# Side-chain changes in a nanobody directed at a putative bacterial endonuclease

The target was a bacterial protein annotated as containing a putative restriction endonuclease domain, and the sequence used may represent a single domain.

Target sequence: MSFARHIEQTDPPRPARETLPTMYDLPSEDPEEPGLPDEFHDFQPELLRMTFQPPAYPLEQVFSASDMNLYYDVRHPNRYKRPDWFGVVGVSKLYEGRDLRLSYVIWQEGVNPFVVVELLSPDTEAEDLGRTEQKDNQPPTKWQVYEQILRIPYYVVFSRYTERLQVFRLQGGHYQELDLSEPKVWMPEIALGLGLWQGEFAGINRLWLRWYDRKGNWVSTEAEQERQRAEQERRRAERLAQQLRALGIDPDDDPQSDQF

Starting binder, a 124-residue nanobody (VHH): QVQLQESGGGLVQPGSSLRLSCAASGFSFSFYEMHWVRQAPGKGPEWVSSITPSGYTTNYATSVKGRFSISRDNPSKTLYLQMNSLRPEDSAVYYCAARNVLLSRPSGGGYDYRGQGTQVTVSS

Co-folded model of the target and the binder:
């Protein structure tokens, strides 16, 4: 069933959720855009989501998504972009506090993404780097949407093929590419940094984009935290067992079991 | 001080193998895309091969693909070129070169550092 909304206002005025399209009214998939072009476009955004934990915001006010329609123009509700990953702060994690998002609809959410990450592929490189022009009768380019319409503070582009990390910061209404002394960028507005980490994720040891904290430590995933706790407990048990043996006690011995 | 020091060149017969090394110091080697470039007498420089900062992706000129293998060891800050099935046309001075992938570049070309080179001579 179509849920297209009547957008004509009344007296008294009605809220946007009642008069403008919502995520329930708009497509959540794009049949003309390919799905994920490769496994990197699956796993890299997953690591970004797991580690995007800006400390100034409670978890319930942090949202991120990959391969999700981003509707940016209420006057053209059929126009969207589909970032490889984007992060938002200061918005409810759940849509209206209750539901998973089908898409991110700017005129309903009221908060633009803070950071967008594009993962270069041969088919998208020119568009991702702002080397295409808007043609007559066509939607604005990805670059125009991020820079001019949504005014997203940070735009990050990474190529797995060259391992080049490019960071564009919105300054004076335009993106300026940052010269990086290390493959890292600190974002003081959210007290979190983004950088290249060499390590194992999804069974593959390679360079990954990953979030890091003010101390320069990479933000841990839950799986990594669980492995760290398990290893700490194993080492503690082994140290205790050594201490017991030094006192002449067999740490594997159950004194009551032996006597019965 | 940045230094790139190539070694391992020499005089060999056609069909032989050589392994070139490039020892790097004075910069953050693991942030740089590394290249081998060669120059024969009286000719311009010719790009041979490149390797990404992590070592994950390698590229080769058509003239050497299948015969040469580039690699790097980031802990020891060393770049390598294994050259097999050498031909007389491979005779040149071989240079290692480094390009910082983090710097904005207007043209996208050029190298930040280049070594002194090592001579490879393949005589029939």
């Amino acid at each position: 069933m179509s849920f297209a909304r009547h957008i004509e206002q009344t007296d008294p005025p009605r809220p946007a959720r009642e008069t403008l399209p919502t995520m329930y009214d708009l497509p959540s998939e794009d049949p003309e855009e390919p799905g994920l072009p490769d496994e990197f476009h699956d796993f890299q955004p997953e690591l970004l989501r797991m580690t995007f934990q800006p400390p100034a915001y409670p978890l319930e006010q942090v949202f991120s998504a990959s391969d999700m329609n981003l509707y940016y123009d209420v006057r053209h509700p059929n126009r969207y972009k589909r970032p490889d990953w984007f992060g938002v702060v200061g918005v409810s994690k759940l849509y209206e506090g209750r539901d998973l998002r089908l898409s991110y609809v700017i005129w309903q959410e009221g908060v633009n993404p803070f950071v967008v990450v594009e993962l270069l592929s041969p088919d998208t490189e020119a568009e991702d780097l702002g080397r295409t022009e808007q043609k007559d009768n066509q939607p604005p380019t990805k670059w125009q949407v991020y820079e001019q319409i949504l005014r997203i503070p940070y735009y990050v582009v990474f190529s797995r093929y060259t391992e080049r990390l490019q960071v564009f910061r919105l300054q004076g209404g335009h993106y300026q590419e940052l010269d990086l002394s290390e493959p890292k960028v600190w974002m003081p507005e959210i007290a979190l940094g983004l950088g290249l980490w060499q390590g194992e994720f999804a069974g593959i040891n390679r360079l990954w984009l990953r979030w890091y904290d003010r101390k320069g430590n990479w933000v841990s995933t839950e799986a990594e935290q669980e492995r760290q706790r398990a290893e700490q407990e194993r080492r503690r048990a082994e140290r205790l067992a050594q201490q017991l043996r030094a006192l002449g006690i067999d740490p594997d011995d159950d004194p009551q079991s032996d006597q019965f | 001080q940045v230094q790139l020091q190539e070694s391992g060149g020499g005089l060999v017969q056609p069909g032989s193998s050589l392994r070139l090394s490039c020892a790097a110091s004075g910069f953050s080697f693991s942030f740089y895309e590394m290249h081998w470039v060669r120059q024969a007498p009286g000719k311009g420089p010719e790009w041979v091969s490149s390797i990404t900062p992590s070592g994950y992706t390698t590229n080769y000129a058509t003239s050497v693909k299948g015969r040469f293998s580039i690699s790097r060891d980031n802990p020891s800050k060393t770049l390598y070129l294994q050259m097999n099935s050498l031909r007389p046309e491979d005779s040149a001075v071989y240079y290692c070169a480094a390009r910082n992938v983090l710097l904005s570049r207007p043209s996208g070309g050029g190298y930040d550092y280049r070594g002194q080179g090592t001579q490879v001579t393949v005589s029939s």

The site comprised target strand residues E163 to Q166, E177, R206 and L207, with neighbouring loop residues including T162 and L180 to P183. Numbering ran sequentially along each chain, not by an antibody scheme. All structures were predicted, and the binding outcomes were computed from them rather than measured. Each variant was made from the best design so far, termed the template.

Variant 1. S54I and Y56E altered the binder's CDR2 loop, where S54 hydrogen-bonded to target E163 and touched L207, and Y56 lay against target R206. The variant showed far poorer predicted binding and was discarded. No reliable complex was obtained. Loss of the serine hydroxyl or a new negative charge near E163 could have been responsible.

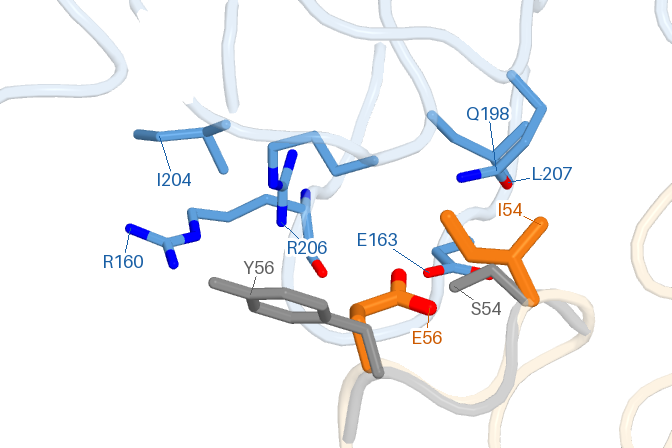
S54I and Y56E are overlaid on the template's pose near target E163, R206 and L207, with old side chains gray, new ones orange and target residues blue. In every panel, a dashed line is a polar contact in that particular model; some don't hold up in repeat predictions, and the text doesn't count them.

Variant 2. V101L and L102D changed CDR3, where V101 contacted target R164 and L102 rested on target L180, E182 and P183. Once they were introduced, the nanobody became a far weaker predicted binder, and neither was kept. Its position on the target was uncertain. Aspartate probably suited the partly nonpolar, partly acidic loop poorly, although its effect was not isolated.

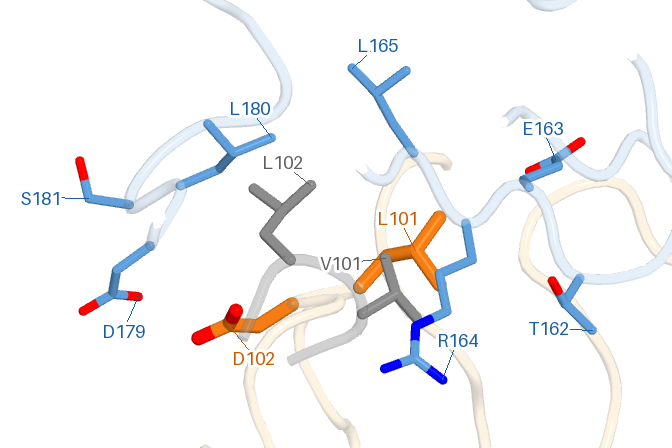
V101L and L102D are shown with target R164, L165 and L180.

Variant 3. T52H replaced a CDR2 threonine that touched target T162 and hydrogen-bonded to E163, while L103Q replaced a CDR3 leucine with a backbone hydrogen bond to target R164. The pair was predicted to leave the binder far less able to bind, and the template stood. No convincing binding mode emerged. Histidine may have been too large for the threonine's place, but a contribution from glutamine could not be excluded.

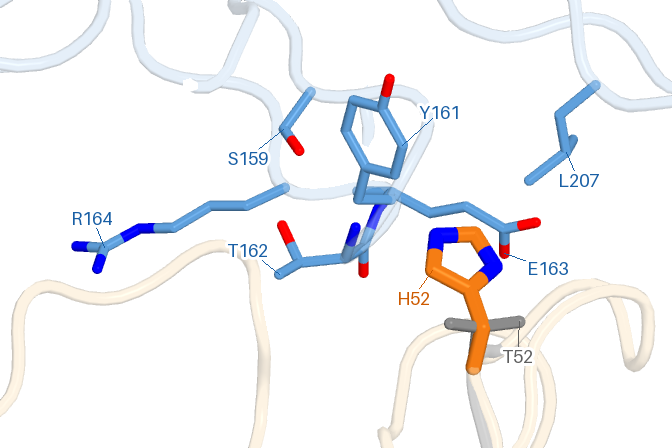
T52H is overlaid on the template's pose beside target T162 and E163.

Variant 4. F31L changed a CDR1 residue whose ring lay against target E182 and P183. When it was introduced, the modelled complex was about as tight as before, and F31 was retained. Leucine kept only the P183 contact, suggesting that nonpolar contact with the proline was the more useful part.

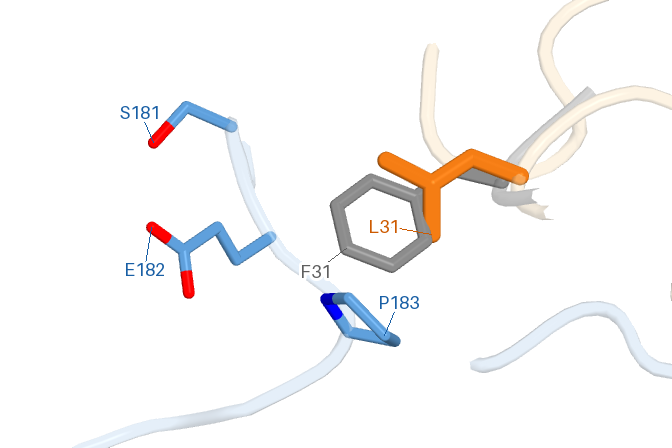
F31L is shown with target S181, E182 and P183.

Variant 5. R105P replaced a CDR3 arginine that only grazed target R164. The variant showed poorer predicted binding and was set aside. Proline likewise made marginal contact with R164, and binder L103 gained a contact with target D179. These contacts did not explain the decline.

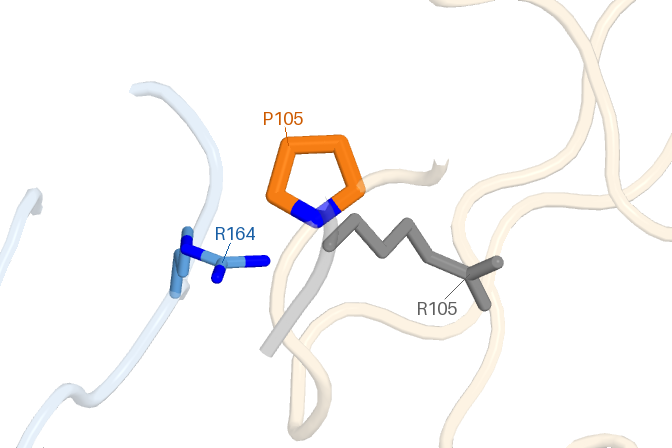
R105P is shown beside target R164.

Variant 6. R99E, L103K and R105P were combined in CDR3, where R99 had no consistent target contact, L103 made a backbone hydrogen bond to target R164, and R105 brushed the same residue. Once they were introduced, the nanobody became a tighter predicted binder and the new template. E99 formed a salt bridge with R164, K103 kept the backbone bond, and P105 now lay against R164. Binder N100 gained a backbone hydrogen bond to R164, while V101 touched target E163 and paired its backbone with that of target L165. Placing a negative charge opposite R164 plausibly drew the loop in, although no change could be credited alone.

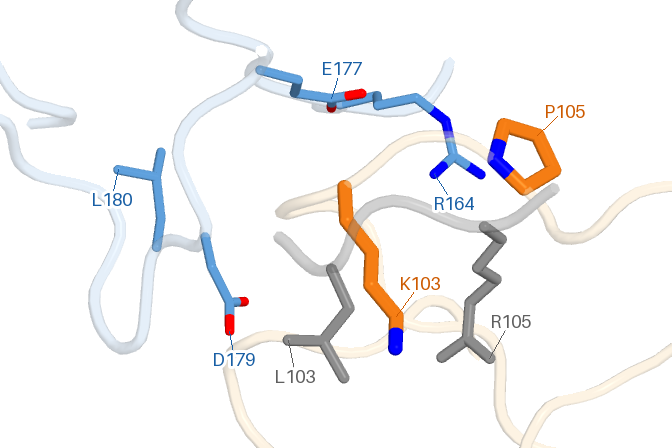
L103K and R105P are shown with target R164, E177 and D179.

Variant 7. V101Y and P105D replaced two residues lying against target R164, with V101 also touching E163 and bonding to the L165 backbone. They were predicted to leave the binder far less able to bind and were dropped. The nanobody could not be placed reliably. Tyrosine may have crowded the target strand, or losing proline may have loosened the loop.

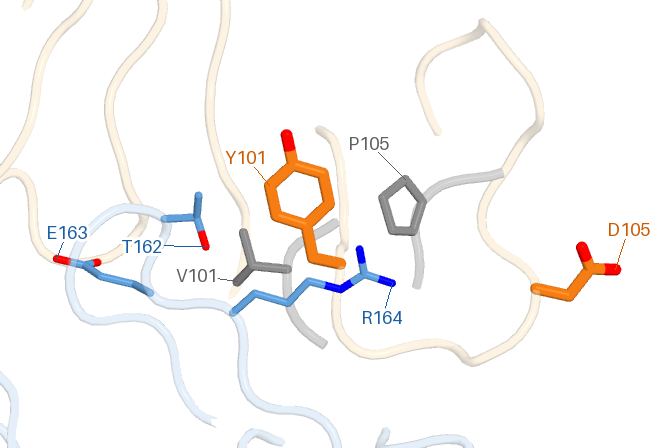
V101Y and P105D are shown with target T162, E163 and R164.

Variant 8. V101D alone changed the valine that lay along target E163, R164 and L165. When it was introduced, the predicted complex was far weaker, and the template was unchanged. No well-defined arrangement remained. Despite the nearby R164, a carboxylate was probably costly to bury next to E163.

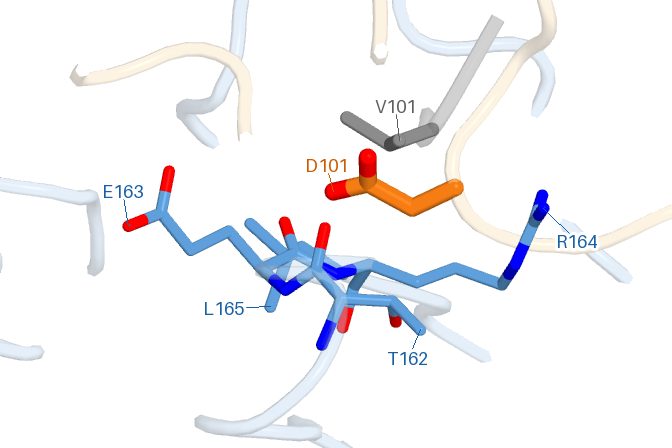
V101D is overlaid on the template's pose beside target E163, R164 and L165.

Variant 9. F31N, Y56F and P105S altered all three CDRs: F31 contacted target E182 and P183, Y56 contacted target R206, and P105 contacted target R164. The variant showed far poorer predicted binding and was not kept. Without a dependable model of the complex, new contacts could not be assigned, and the three effects remained entangled.

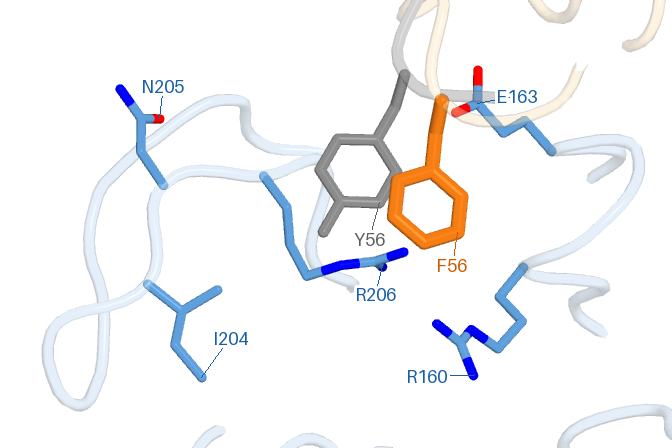
Y56F is shown with target R160, E163 and R206.

Variant 10. P105G removed the proline ring that rested on target R164. Once it was introduced, the nanobody became a weaker predicted binder, so proline stayed. Glycine scarcely reached R164, and binder S104 lost a hydrogen bond to target Q166 and a backbone hydrogen bond to E177. The rigid proline had probably helped to position its neighbour.

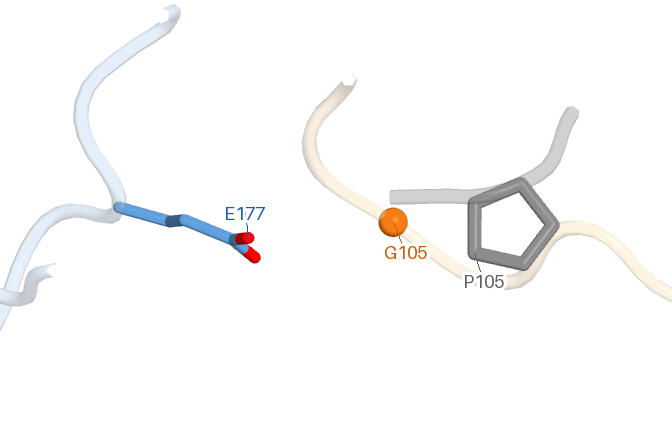
P105G is shown near target E177, with the template overlaid on the variant's pose.

Variant 11. Y56L replaced the tyrosine against target R206, and V101T replaced the valine along target E163, R164 and L165. The pair was predicted to leave the binder better able to bind, and both entered the template. L56 still contacted R206, while T101 kept the R164 contact and the backbone bond to L165 but no longer rested on E163. Threonine has valine's branched shape, which may have preserved the backbone pairing. The contacts neither explained the gain nor showed which change produced it.

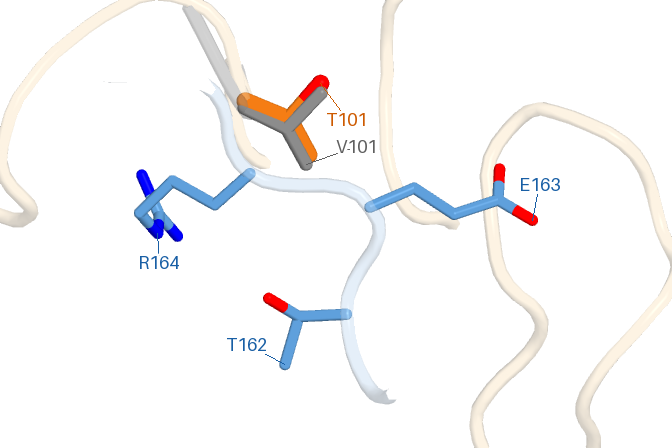
V101T is shown with target T162, E163 and R164.

Variant 12. F31N alone replaced the ring against target E182 and P183. When it was introduced, the modelled complex was far weaker, and F31 remained. No trustworthy placement was found. Because leucine had been tolerated, the position appeared to need a sizeable nonpolar side chain, though not necessarily an aromatic one. This change may also have sufficed to impair variant 9.

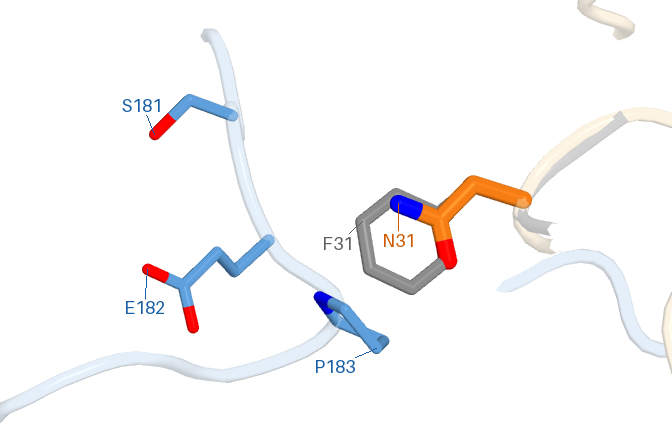
F31N is overlaid on the template's pose beside target S181, E182 and P183.

Variant 13. E99V and K103L changed two partners of target R164, which bound it through a salt bridge and a backbone hydrogen bond, respectively. The variant showed far poorer predicted binding and was discarded. V99 made no lasting contact, whereas L103 kept the backbone bond and touched target D179. Binder N100, T101 and S104 lost their hydrogen bonds to target R164, L165 and Q166, respectively. This suggested that the salt bridge anchored CDR3, although position 99 was never changed separately from 103.

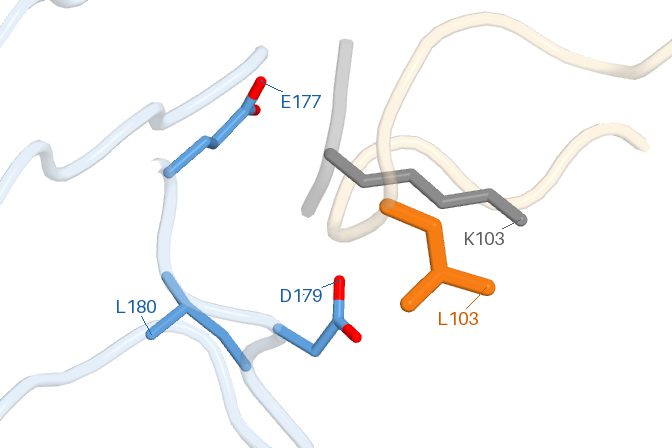
K103L is shown with target E177, D179 and L180.

Variant 14. P105R restored the starting arginine in place of the proline against target R164. Once it was introduced, the nanobody became a far weaker predicted binder, and the template stood. R105 had no stable target contact, and the backbone hydrogen bonds from binder T101 to target L165 and from binder S104 to target E177 disappeared. Since arginine had outperformed proline in variant 5, proline's value apparently depended on the surrounding loop, perhaps requiring E99 or K103.

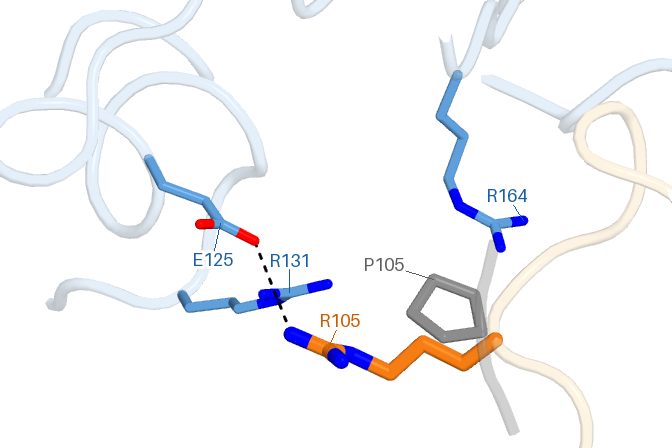
P105R is shown with target E125, R131 and R164.

Variant 15. E33L changed a CDR1 glutamate that made only slight contact with target T162. It was predicted to leave the binder better able to bind and was adopted. L33 settled against T162, while binder E99 added close contact with target R164 and binder L102 reached target S181. Leucine probably suited the threonine's methyl group, and removing a negative charge near target E163 may also have helped.

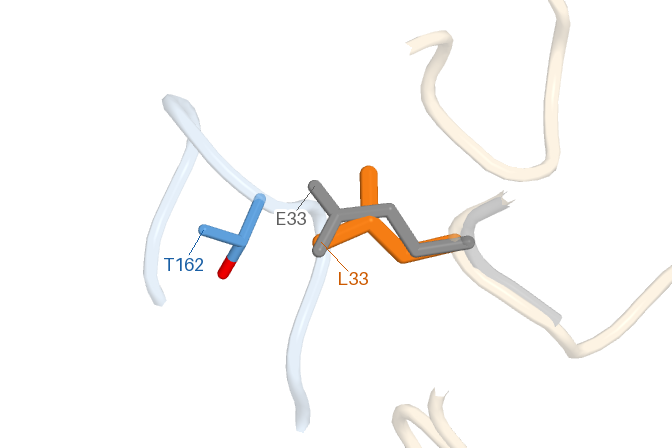
E33L is shown beside target T162.

Variant 15 was the best design overall, carrying E33L, Y56L, R99E, V101T, L103K and R105P. Its interface was modelled with confidence, and its predicted binding was far better than that of the starting nanobody.

Final sequence: QVQLQESGGGLVQPGSSLRLSCAASGFSFSFYLMHWVRQAPGKGPEWVSSITPSGLTTNYATSVKGRFSISRDNPSKTLYLQMNSLRPEDSAVYYCAAENTLKSPPSGGGYDYRGQGTQVTVSS

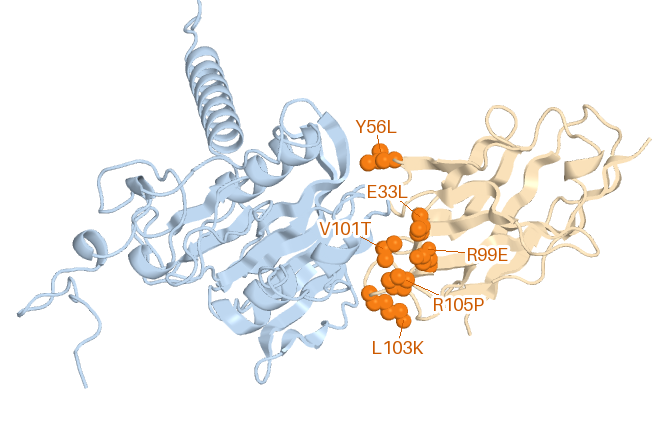
The final complex is shown with the target in pale blue, the binder in pale orange and side chains that differ from the start as orange spheres.

The predictions favored a CDR3 organized around target R164, with binder E99 supplying the opposite charge and N100 and K103 making backbone hydrogen bonds. A small, branched, uncharged residue at binder position 101 suited backbone pairing with target L165, and binder S104 bonded to target Q166 and E177. Proline was preferred at 105, but only in the remodelled loop. Around this polar centre, the favored binder side chains were nonpolar: phenylalanine or leucine at 31 against target P183, and leucines at 33, 56 and 102 against target T162, R206 and the L180 to P183 loop, respectively. The small hydroxyl-bearing binder residues T52 and S54 hydrogen-bonded to target E163. The predictions disfavored asparagine at 31, aspartate at 101, and glycine or arginine at 105 in the remodelled loop. On the less direct evidence of combined changes, they also disfavored losing the acid at 99, adding bulk at 52, 54 or 101, and placing an acid at 56 or 102.